# Tuning a minibinder against a Clostridium DUF4230 protein

The target was a DUF4230 domain-containing protein from Clostridium.

Target sequence: MFQQLVNINELVTVKYDYSNIISVKDNLKFNDIDIPFTEKSFVLKYDGYIKAGVSLKESKLKINGDRATLSIPNSKILDNVVIEDTVSILNEKNPLFNPLKSNEIFNEICKSKNEKVNEIIDKGFLDEVNISTEKFLKDFFKNLGYDVSIKFY

Starting minibinder: NPPPLTPEESAQAYIEVKVLAKLMALKNPGILDAVRDYLDSVGVDGKTEITQEHLDELYEIMDEYMSQ

Computed backbone of the complex, before any changes:
Amino acid sequence: MFQQLVNINELVTVKYDYSNIISVKDNLKFNDIDIPFTEKSFVLKYDGYIKAGVSLKESKLKINGDRATLSIPNSKILDNVVIEDTVSILNEKNPLFNPLKSNEIFNEICKSKNEKVNEIIDKGFLDEVNISTEKFLKDFFKNLGYDVSIKFY
Amino acid sequence: NPPPLTPEESAQAYIEVKVLAKLMALKNPGILDAVRDYLDSVGVDGKTEITQEHLDELYEIMDEYMSQ
Repeated sequence: MFQQLVNINELVTVKYDYSNIISVKDNLKFNDIDIPFTEKSFVLKYDGYIKAGVSLKESKLKINGDRATLSIPNSKILDNVVIEDTVSILNEKNPLFNPLKSNEIFNEICKSKNEKVNEIIDKGFLDEVNISTEKFLKDFFKNLGYDVSIKFY
Repeated sequence: NPPPLTPEESAQAYIEVKVLAKLMALKNPGILDAVRDYLDSVGVDGKTEITQEHLDELYEIMDEYMSQ
């Protein structure tokens, strides 16, 4: 089944929903050296989604009769969103002089969501996005009367 | 100066630009009106009349719309 378009300004062909749990430990530092007995720890849990698809801006089209060749850039990550209402902090342990700060939470979430993108790309996610994009575009061109071949570059 | 397009080359390039504009209009519907308005402004009525200069400007118009 072809993926629905959900973003008005991009050709989104895949939405990947995920949940993540990360464990964080950190110490206060003096001259880049950990101060003993200042370790804090916490667990972050959050949901997010990744949208992927193609930009049509750099597209090149050749037509011969009722056959077409469309060259488009390879699929890419278009958006990576953390659902803020799903963020929860678990198992928080703070010493008296190393409290958990809000900017530390946001920094760890940013790091985690970027690592998630790299993980799914390494597993071939963008190749799957190309397949979904090709299916959508073949249907689009068929409705215009063309049998299209898609070349990703 | 490069040689002018043949009528066959012009007709093919016209079809290609129009179909590509329809694809891009999925994300920016104003492209279709911009292409039509440009062709009207330069007096291109038939697909065999389009020149390379017209095509270069059309692709520039489409690039501008897709950069928004």

All structures and outcomes here were computed, and none was measured in an experiment.

## Mutant 1: L23A/S67R

Leu23, on the binder's first helix, sat against target Leu56, Leu70, Phe140 and Phe141, while Ser67, on its third helix, hydrogen-bonded to target Lys57.

Predicted binding was sharply reduced, and no reliable complex emerged. Alanine probably left a hollow in the hydrophobic cluster, and arginine may have repelled Lys57. The starting sequence remained the working design.

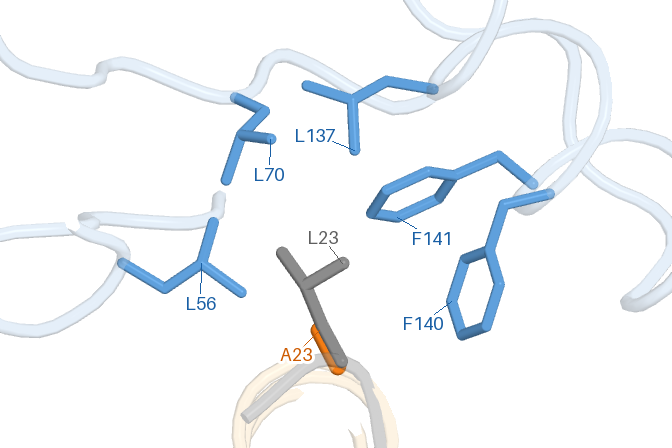
L23A near target Leu56, Leu70, Phe140 and Phe141, with the old side chain gray, the new one orange and target residues blue. Each close-up shows one of several predicted models, with close polar atoms joined by dashes; the text counts only contacts that most of the models share.

## Mutant 2: Q12N/I15H/M24A

On the first helix, Gln12 hydrogen-bonded to the backbone of target Ile63. Ile15 grazed target Ile63 and Tyr146, and Met24 brushed target Leu56 and Lys57.

The mutant came out far behind in the prediction, with its placement uncertain. Asparagine may have been too short, or histidine too polar beside Ile63, but the effects could not be separated.

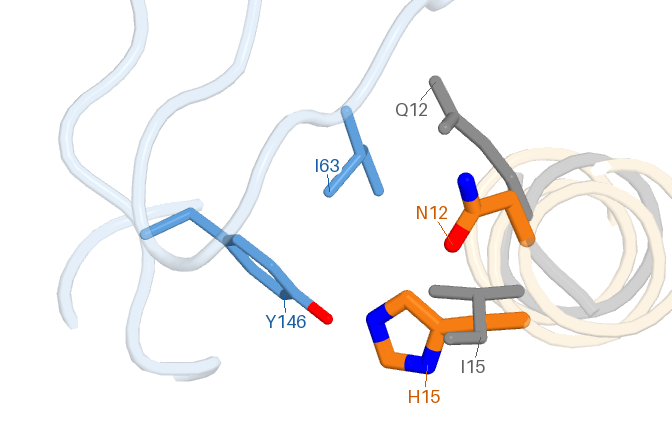
I15H and Q12N beside target Ile63 and Tyr146.

## Mutant 3: E16A/M24R

Binder Glu16 lay against target Lys62 and Ile63 and hydrogen-bonded to the Ile63 backbone. Met24 made only glancing contact.

By the model, this pair was much less likely to bind, and it could not be docked convincingly. Alanine plausibly sacrificed both the packing and a negative charge well suited to Lys62, though the arginine may have contributed.

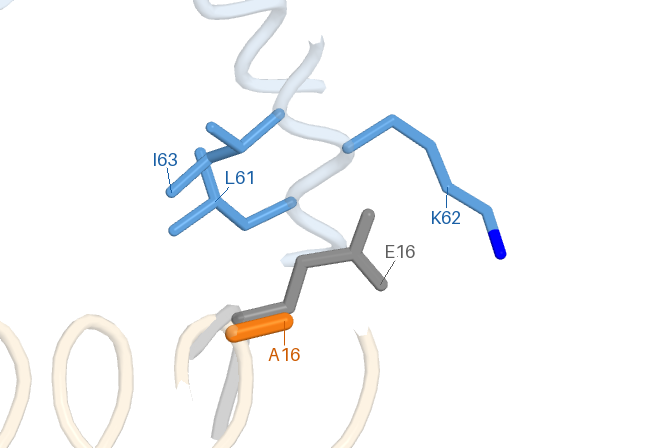
E16A with target Leu61, Lys62 and Ile63.

## Mutant 4: L20V

Leu20, midway along the binder's first helix, rested on target Ser59 and Leu61.

This lone mutation was predicted to destabilize the complex severely, leaving no trustworthy arrangement. Valine is shorter than leucine and less comfortable in a helix, so it may have fallen short of Leu61 or loosened the binder.

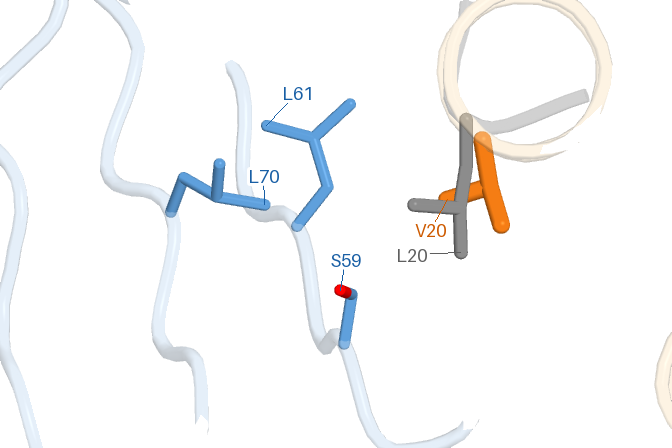
L20V near target Ser59, Leu61 and Leu70.

## Mutant 5: Q12M/E16A/L23I

Binder Gln12 and Glu16 both hydrogen-bonded to the backbone of target Ile63, and Leu23 filled the hydrophobic cluster around target Phe140.

Predicted binding dropped steeply, and the model settled on no clear complex. Neither methionine nor alanine could replace those hydrogen bonds, while isoleucine, which branches nearer the backbone than leucine, may have fitted poorly.

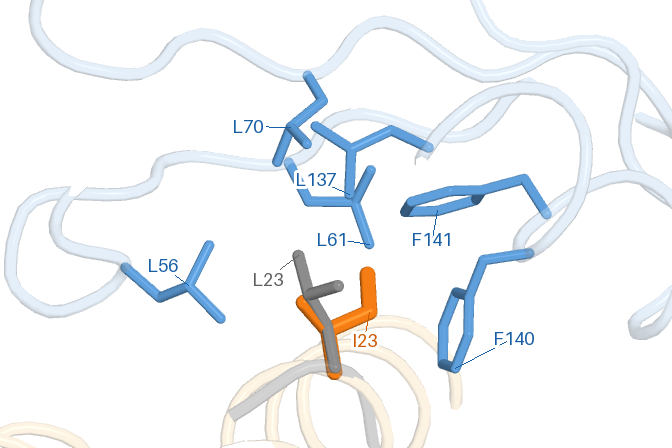
L23I among target Leu56, Leu61, Leu70, Phe140 and Phe141.

## Mutant 6: K27R

Lys27, at the end of the binder's first helix, leaned on target Ile8, Asn9, Glu10, Leu11 and Leu56.

The mutant came out ahead in the prediction and became the working design. Arg27 hydrogen-bonded to the backbone of target Leu5, Asn7 and Glu10, and packed against Leu5, Ile8, Glu10, Leu11 and Leu56. Its guanidinium group, a good partner for backbone carbonyls, probably explained the gain, even though Gln12 lost its hydrogen bond and Leu20 left target Ser59.

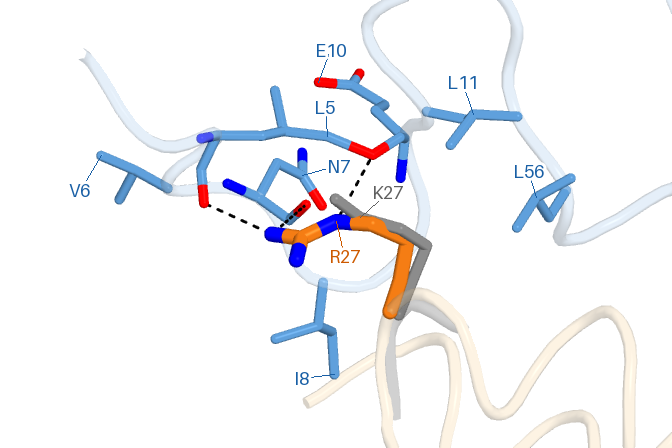
K27R with target Leu5, Asn7, Ile8, Glu10, Leu11 and Leu56.

## Mutant 7: I15V/L23G/L26Q

Binder Ile15 skimmed target Ile63 and Tyr146, Leu23 occupied the hydrophobic cluster, and Leu26 covered target Phe136 and Phe140.

The model rated binding far less likely and offered no dependable structure. Glycine removed a side chain and tends to weaken helices, while glutamine brought a polar group to an aromatic surface. Either could have undone the interface.

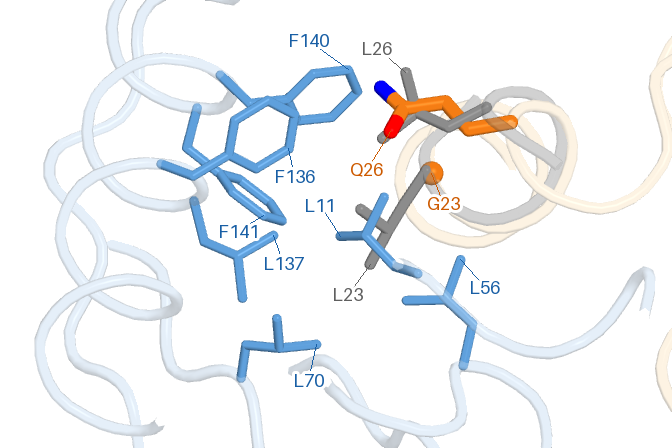
L23G and L26Q near target Leu56, Phe136, Phe140 and Phe141.

## Mutant 8: V19Q/R27N/Y65R

Binder Val19 nestled among target Leu61, Ile63, Phe141 and Tyr146. Arg27 held the backbone of target Leu5, Asn7 and Glu10, and Tyr65, on the third helix, just reached target Ile8.

Predicted binding was greatly reduced, with the binder's position unresolved. Glutamine was probably too polar for Val19's surroundings, and asparagine may have lacked arginine's reach.

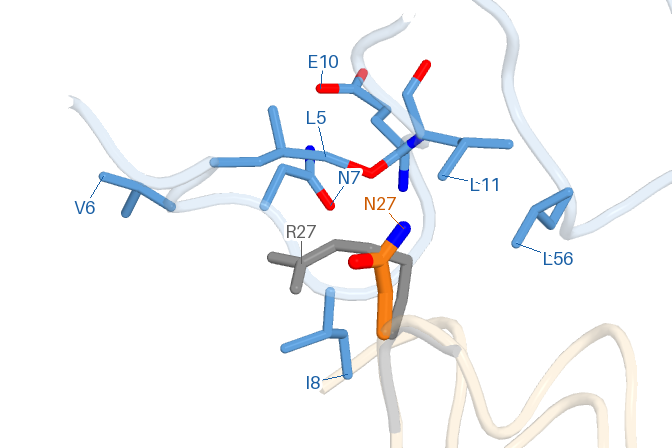
R27N beside target Leu5, Asn7, Ile8 and Glu10.

## Mutant 9: R27Q/S67N

Binder Arg27 was still bonded to the backbone near the target's N-terminus, and Ser67 to target Lys57.

These mutations were predicted to stabilize the complex, and both were carried forward. Gln27 hydrogen-bonded to the backbone of target Asn9 and Leu56, also touching Glu10, Leu11 and Ser55. Asn67 kept the bond to Lys57 and added packing against it. Meanwhile, Gln12 regained its bond, Leu26 reached target Leu56, and binder Met66 left target Asn9. Glutamine's amide can both donate and accept hydrogen bonds, which may have suited bridging two loops, but neither mutation was tested alone.

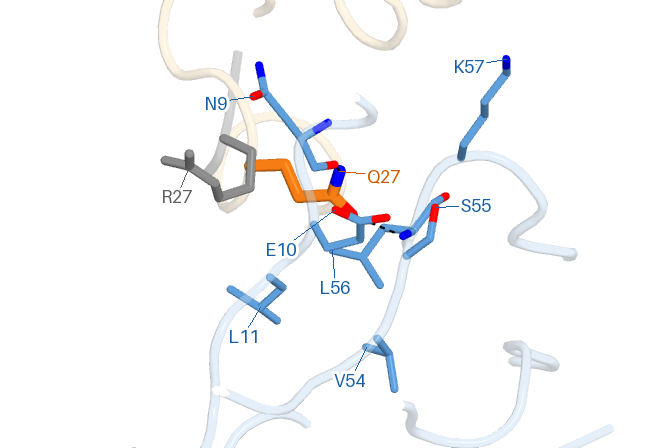
R27Q with target Asn9, Glu10, Leu11, Ser55 and Leu56.

## Mutant 10: L20A/L23I/M66Q

Binder Leu20 rested on target Leu61, Leu23 sat in the hydrophobic cluster, and Met66, on the third helix, lay over target Leu56 and Lys57.

This combination fell far behind in the prediction and yielded no credible complex. Shrinking, reshaping and polarizing these side chains probably disrupted nonpolar packing, and the shortening of position 20 echoed mutant 4.

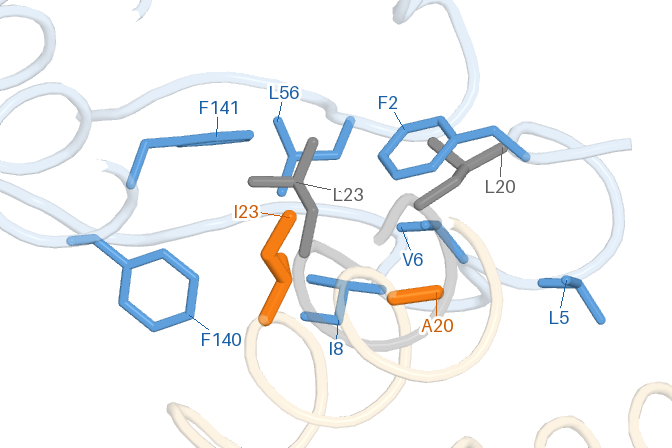
L23I and L20A with target residues including Leu56, Phe140 and Phe141.

## Mutant 11: K22M/Q27Y

Lys22, on the binder's first helix, touched target Leu144, while Gln27 linked the backbones of target Asn9 and Leu56.

By the model, binding became much less likely. Met22 still touched Leu144. Tyr27 packed on target Ile8 and Asn9 and hydrogen-bonded to Asn9, but lost Leu56. Binder Leu23 and Met66 picked up target Leu137 and Asn9, respectively, while Leu20 lost Leu61 and Leu26 lost Leu56. The bulky ring may have displaced the helix.

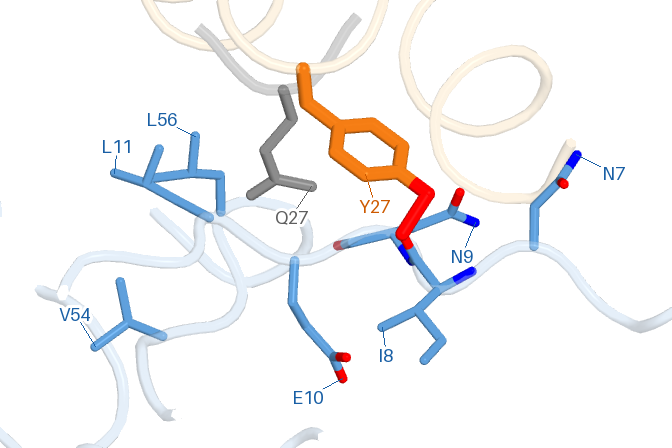
Q27Y near target Ile8, Asn9 and Leu56.

## Mutant 12: S10K/I15A/M24K

Binder Ser10 had no consistent target contact. In the current working design, Ile15 packed against target Ile63 and Met24 against target Lys57.

Predicted binding improved, and all three mutations were kept. Lys24 hydrogen-bonded to the Lys57 backbone, Ala15 only grazed target Ile63 and Tyr146, and Lys10 stayed off the interface. Lysine's amino group could engage a backbone carbonyl as methionine could not, making it a plausible but unproven source of the gain.

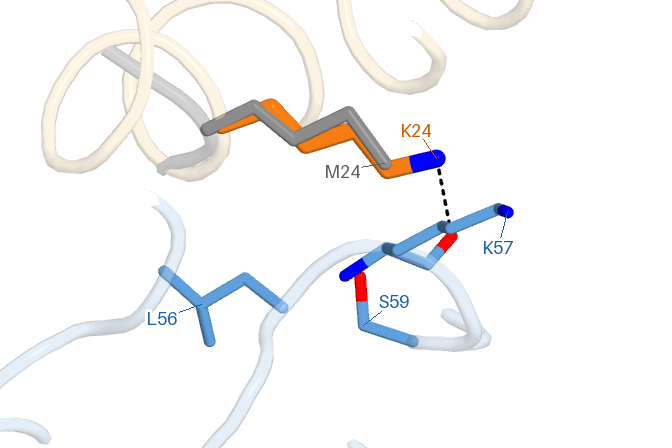
M24K beside target Leu56, Lys57 and Ser59.

## Mutant 13: A15I/Q27E

Binder Ala15 lay lightly against target Ile63 and Tyr146, and Gln27 bridged the Asn9 and Leu56 backbones.

The pair was predicted to destabilize the complex greatly. Glu27 found no lasting partner, and Ile15 brushed target Leu100, Ser102 and Ile105, suggesting the binder had moved. Binder Val19, Lys22 and Leu26 lost target Phe141, Leu144 and Leu11, respectively. Since earlier working designs tolerated Ile15, glutamate was the likelier cause: it cannot donate hydrogen bonds and may have repelled target Glu10.

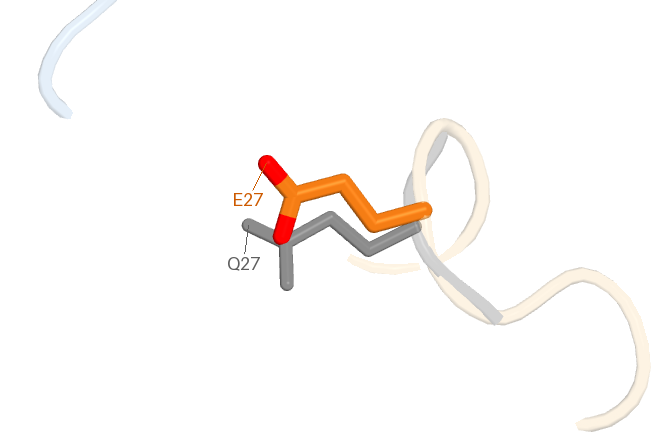
Q27E, with no target residue near enough to draw.

## Mutant 14: A15Y/V19F/L23E

Binder Ala15 sat at the edge of the interface, while Val19 and Leu23 pressed into the hydrophobic surface around target Phe141.

The prediction put this mutant far behind, without a well-defined complex. The aromatic rings may have crowded the site, and burying glutamate's charge among leucines and phenylalanines would likely be costly.

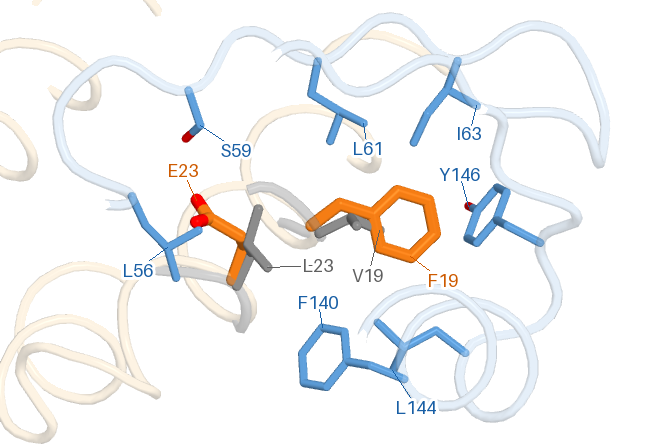
V19F and L23E near target Leu56, Leu61, Ile63, Phe140 and Tyr146.

## Mutant 15: E16D/L26F

Binder Glu16 held the backbone of target Ile63 beside Lys62, and Leu26 contacted target Leu11, Leu56, Phe136 and Phe140.

Predicted binding was heavily reduced, and the docking was unreliable. Both mutations preserved the general chemistry, which pointed to geometry: aspartate may have been too short, or phenylalanine too large.

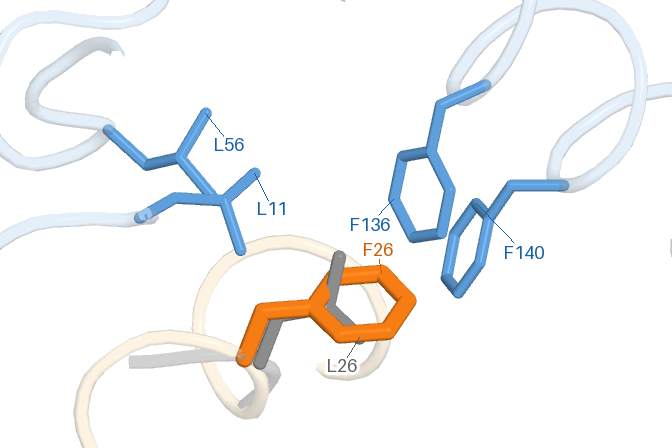
L26F among target Leu11, Leu56, Phe136 and Phe140.

## Mutant 16: G30A

Gly30, on the binder's second helix, had no regular contact with the target.

Predicted binding was essentially unchanged, and the working design kept glycine. Ala30 also stayed clear of the target, which probably explained why the extra methyl group mattered so little.

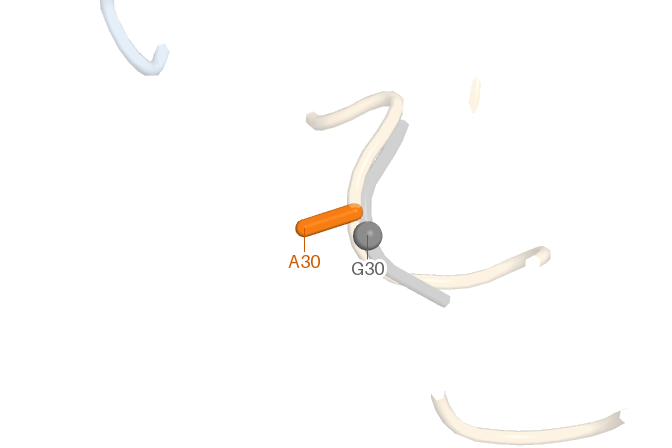
G30A, with no target residue in drawing range.

## Mutant 17: N28V/K47P/T48E

Asn28, Lys47 and Thr48 all lay in binder loops, without persistent target contacts.

By the model, this mutant was more likely to bind, and it became the working design. The new residues also stayed off the target, while binder Leu26 lost target Leu56 and Gln27 lost target Ser55. The contacts did not explain the gain, though proline might have stiffened its loop.

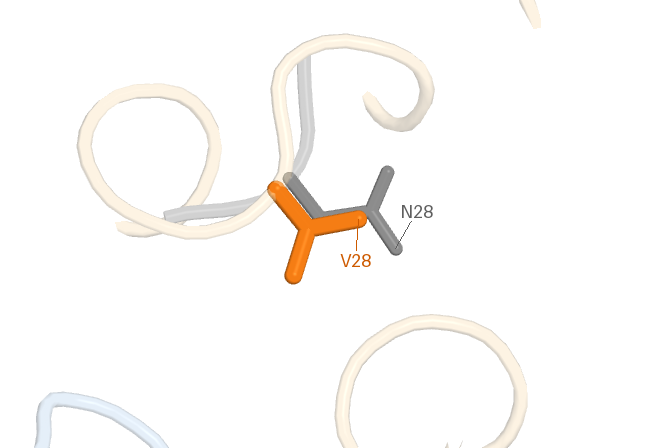
N28V, with no target residue close enough to show.

## Mutant 18: K24T/Q27F/N67W

Binder Lys24 and Gln27 hydrogen-bonded to the backbones of target Lys57 and Leu56, respectively, and Asn67 bonded to Lys57.

The mutant finished far behind in the prediction. Thr24 lost steady contact, Phe27 packed on target Ile8 and Leu56, and Trp67 lay against Lys57. Binder Ala15 gained packing on target Ile63 and Met66 traded Lys57 for Asn9, while Leu20 lost Leu61 and Leu23 lost Leu70. Nonpolar contact apparently could not replace the hydrogen bonds to this loop.

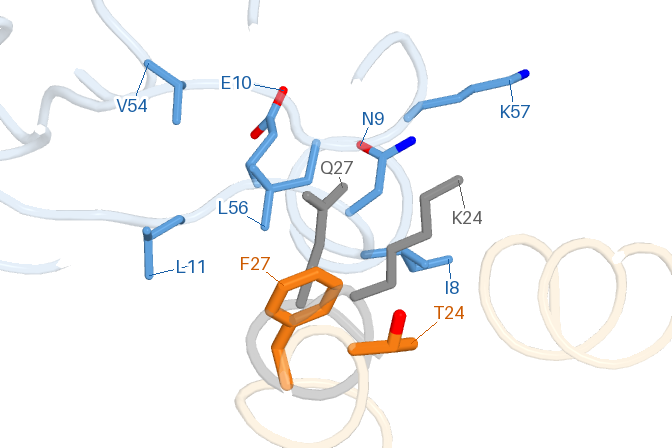
Q27F and K24T near target Ile8, Leu56 and Lys57.

## What the predictions favored

Mutant 17 was the best design overall. It came out far ahead of the start in the prediction, with a confidently modelled interface, and carried S10K/I15A/M24K/K27Q/N28V/K47P/T48E/S67N.

Final minibinder: NPPPLTPEEKAQAYAEVKVLAKLKALQVPGILDAVRDYLDSVGVDGPEEITQEHLDELYEIMDEYMNQ

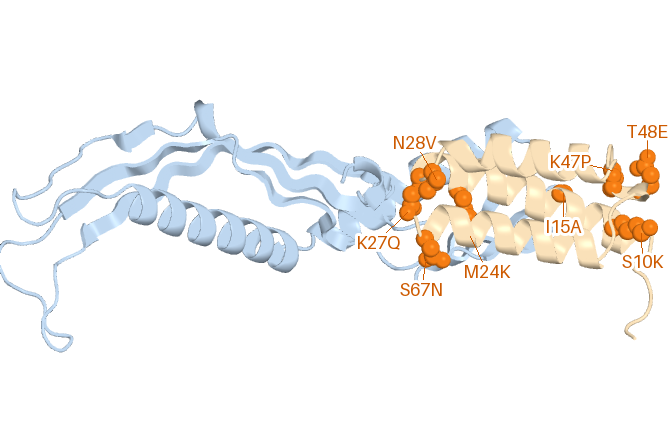
The final complex, with the target pale blue, the binder pale orange and side chains that differ from the start as orange spheres.

The predictions favored a hydrophobic stripe on the binder's first helix. Val19 met target Leu61, Ile63, Phe141 and Tyr146; Leu20 met Leu61; Leu23 met Leu56, Leu70, Phe140 and Phe141; and Leu26 met Phe136 and Phe140. At the margins, binder Lys22 covered target Leu144, and Met66 covered Leu56 and Lys57. Every mutant that altered the stripe fell far behind, although only L20V was tested alone.

Around the stripe, the model favored polar side chains long enough to reach the target's backbone: Gln12 and Glu16 for Ile63, Lys24 for Lys57, and Gln27 for Leu56. Arginine also beat lysine at position 27, while Asn67 bonded to target Lys57. Position 15 tolerated alanine or isoleucine.

The predictions argued against resizing the stripe's residues or making them polar, shortening Glu16, and placing an acidic or aromatic side chain at position 27.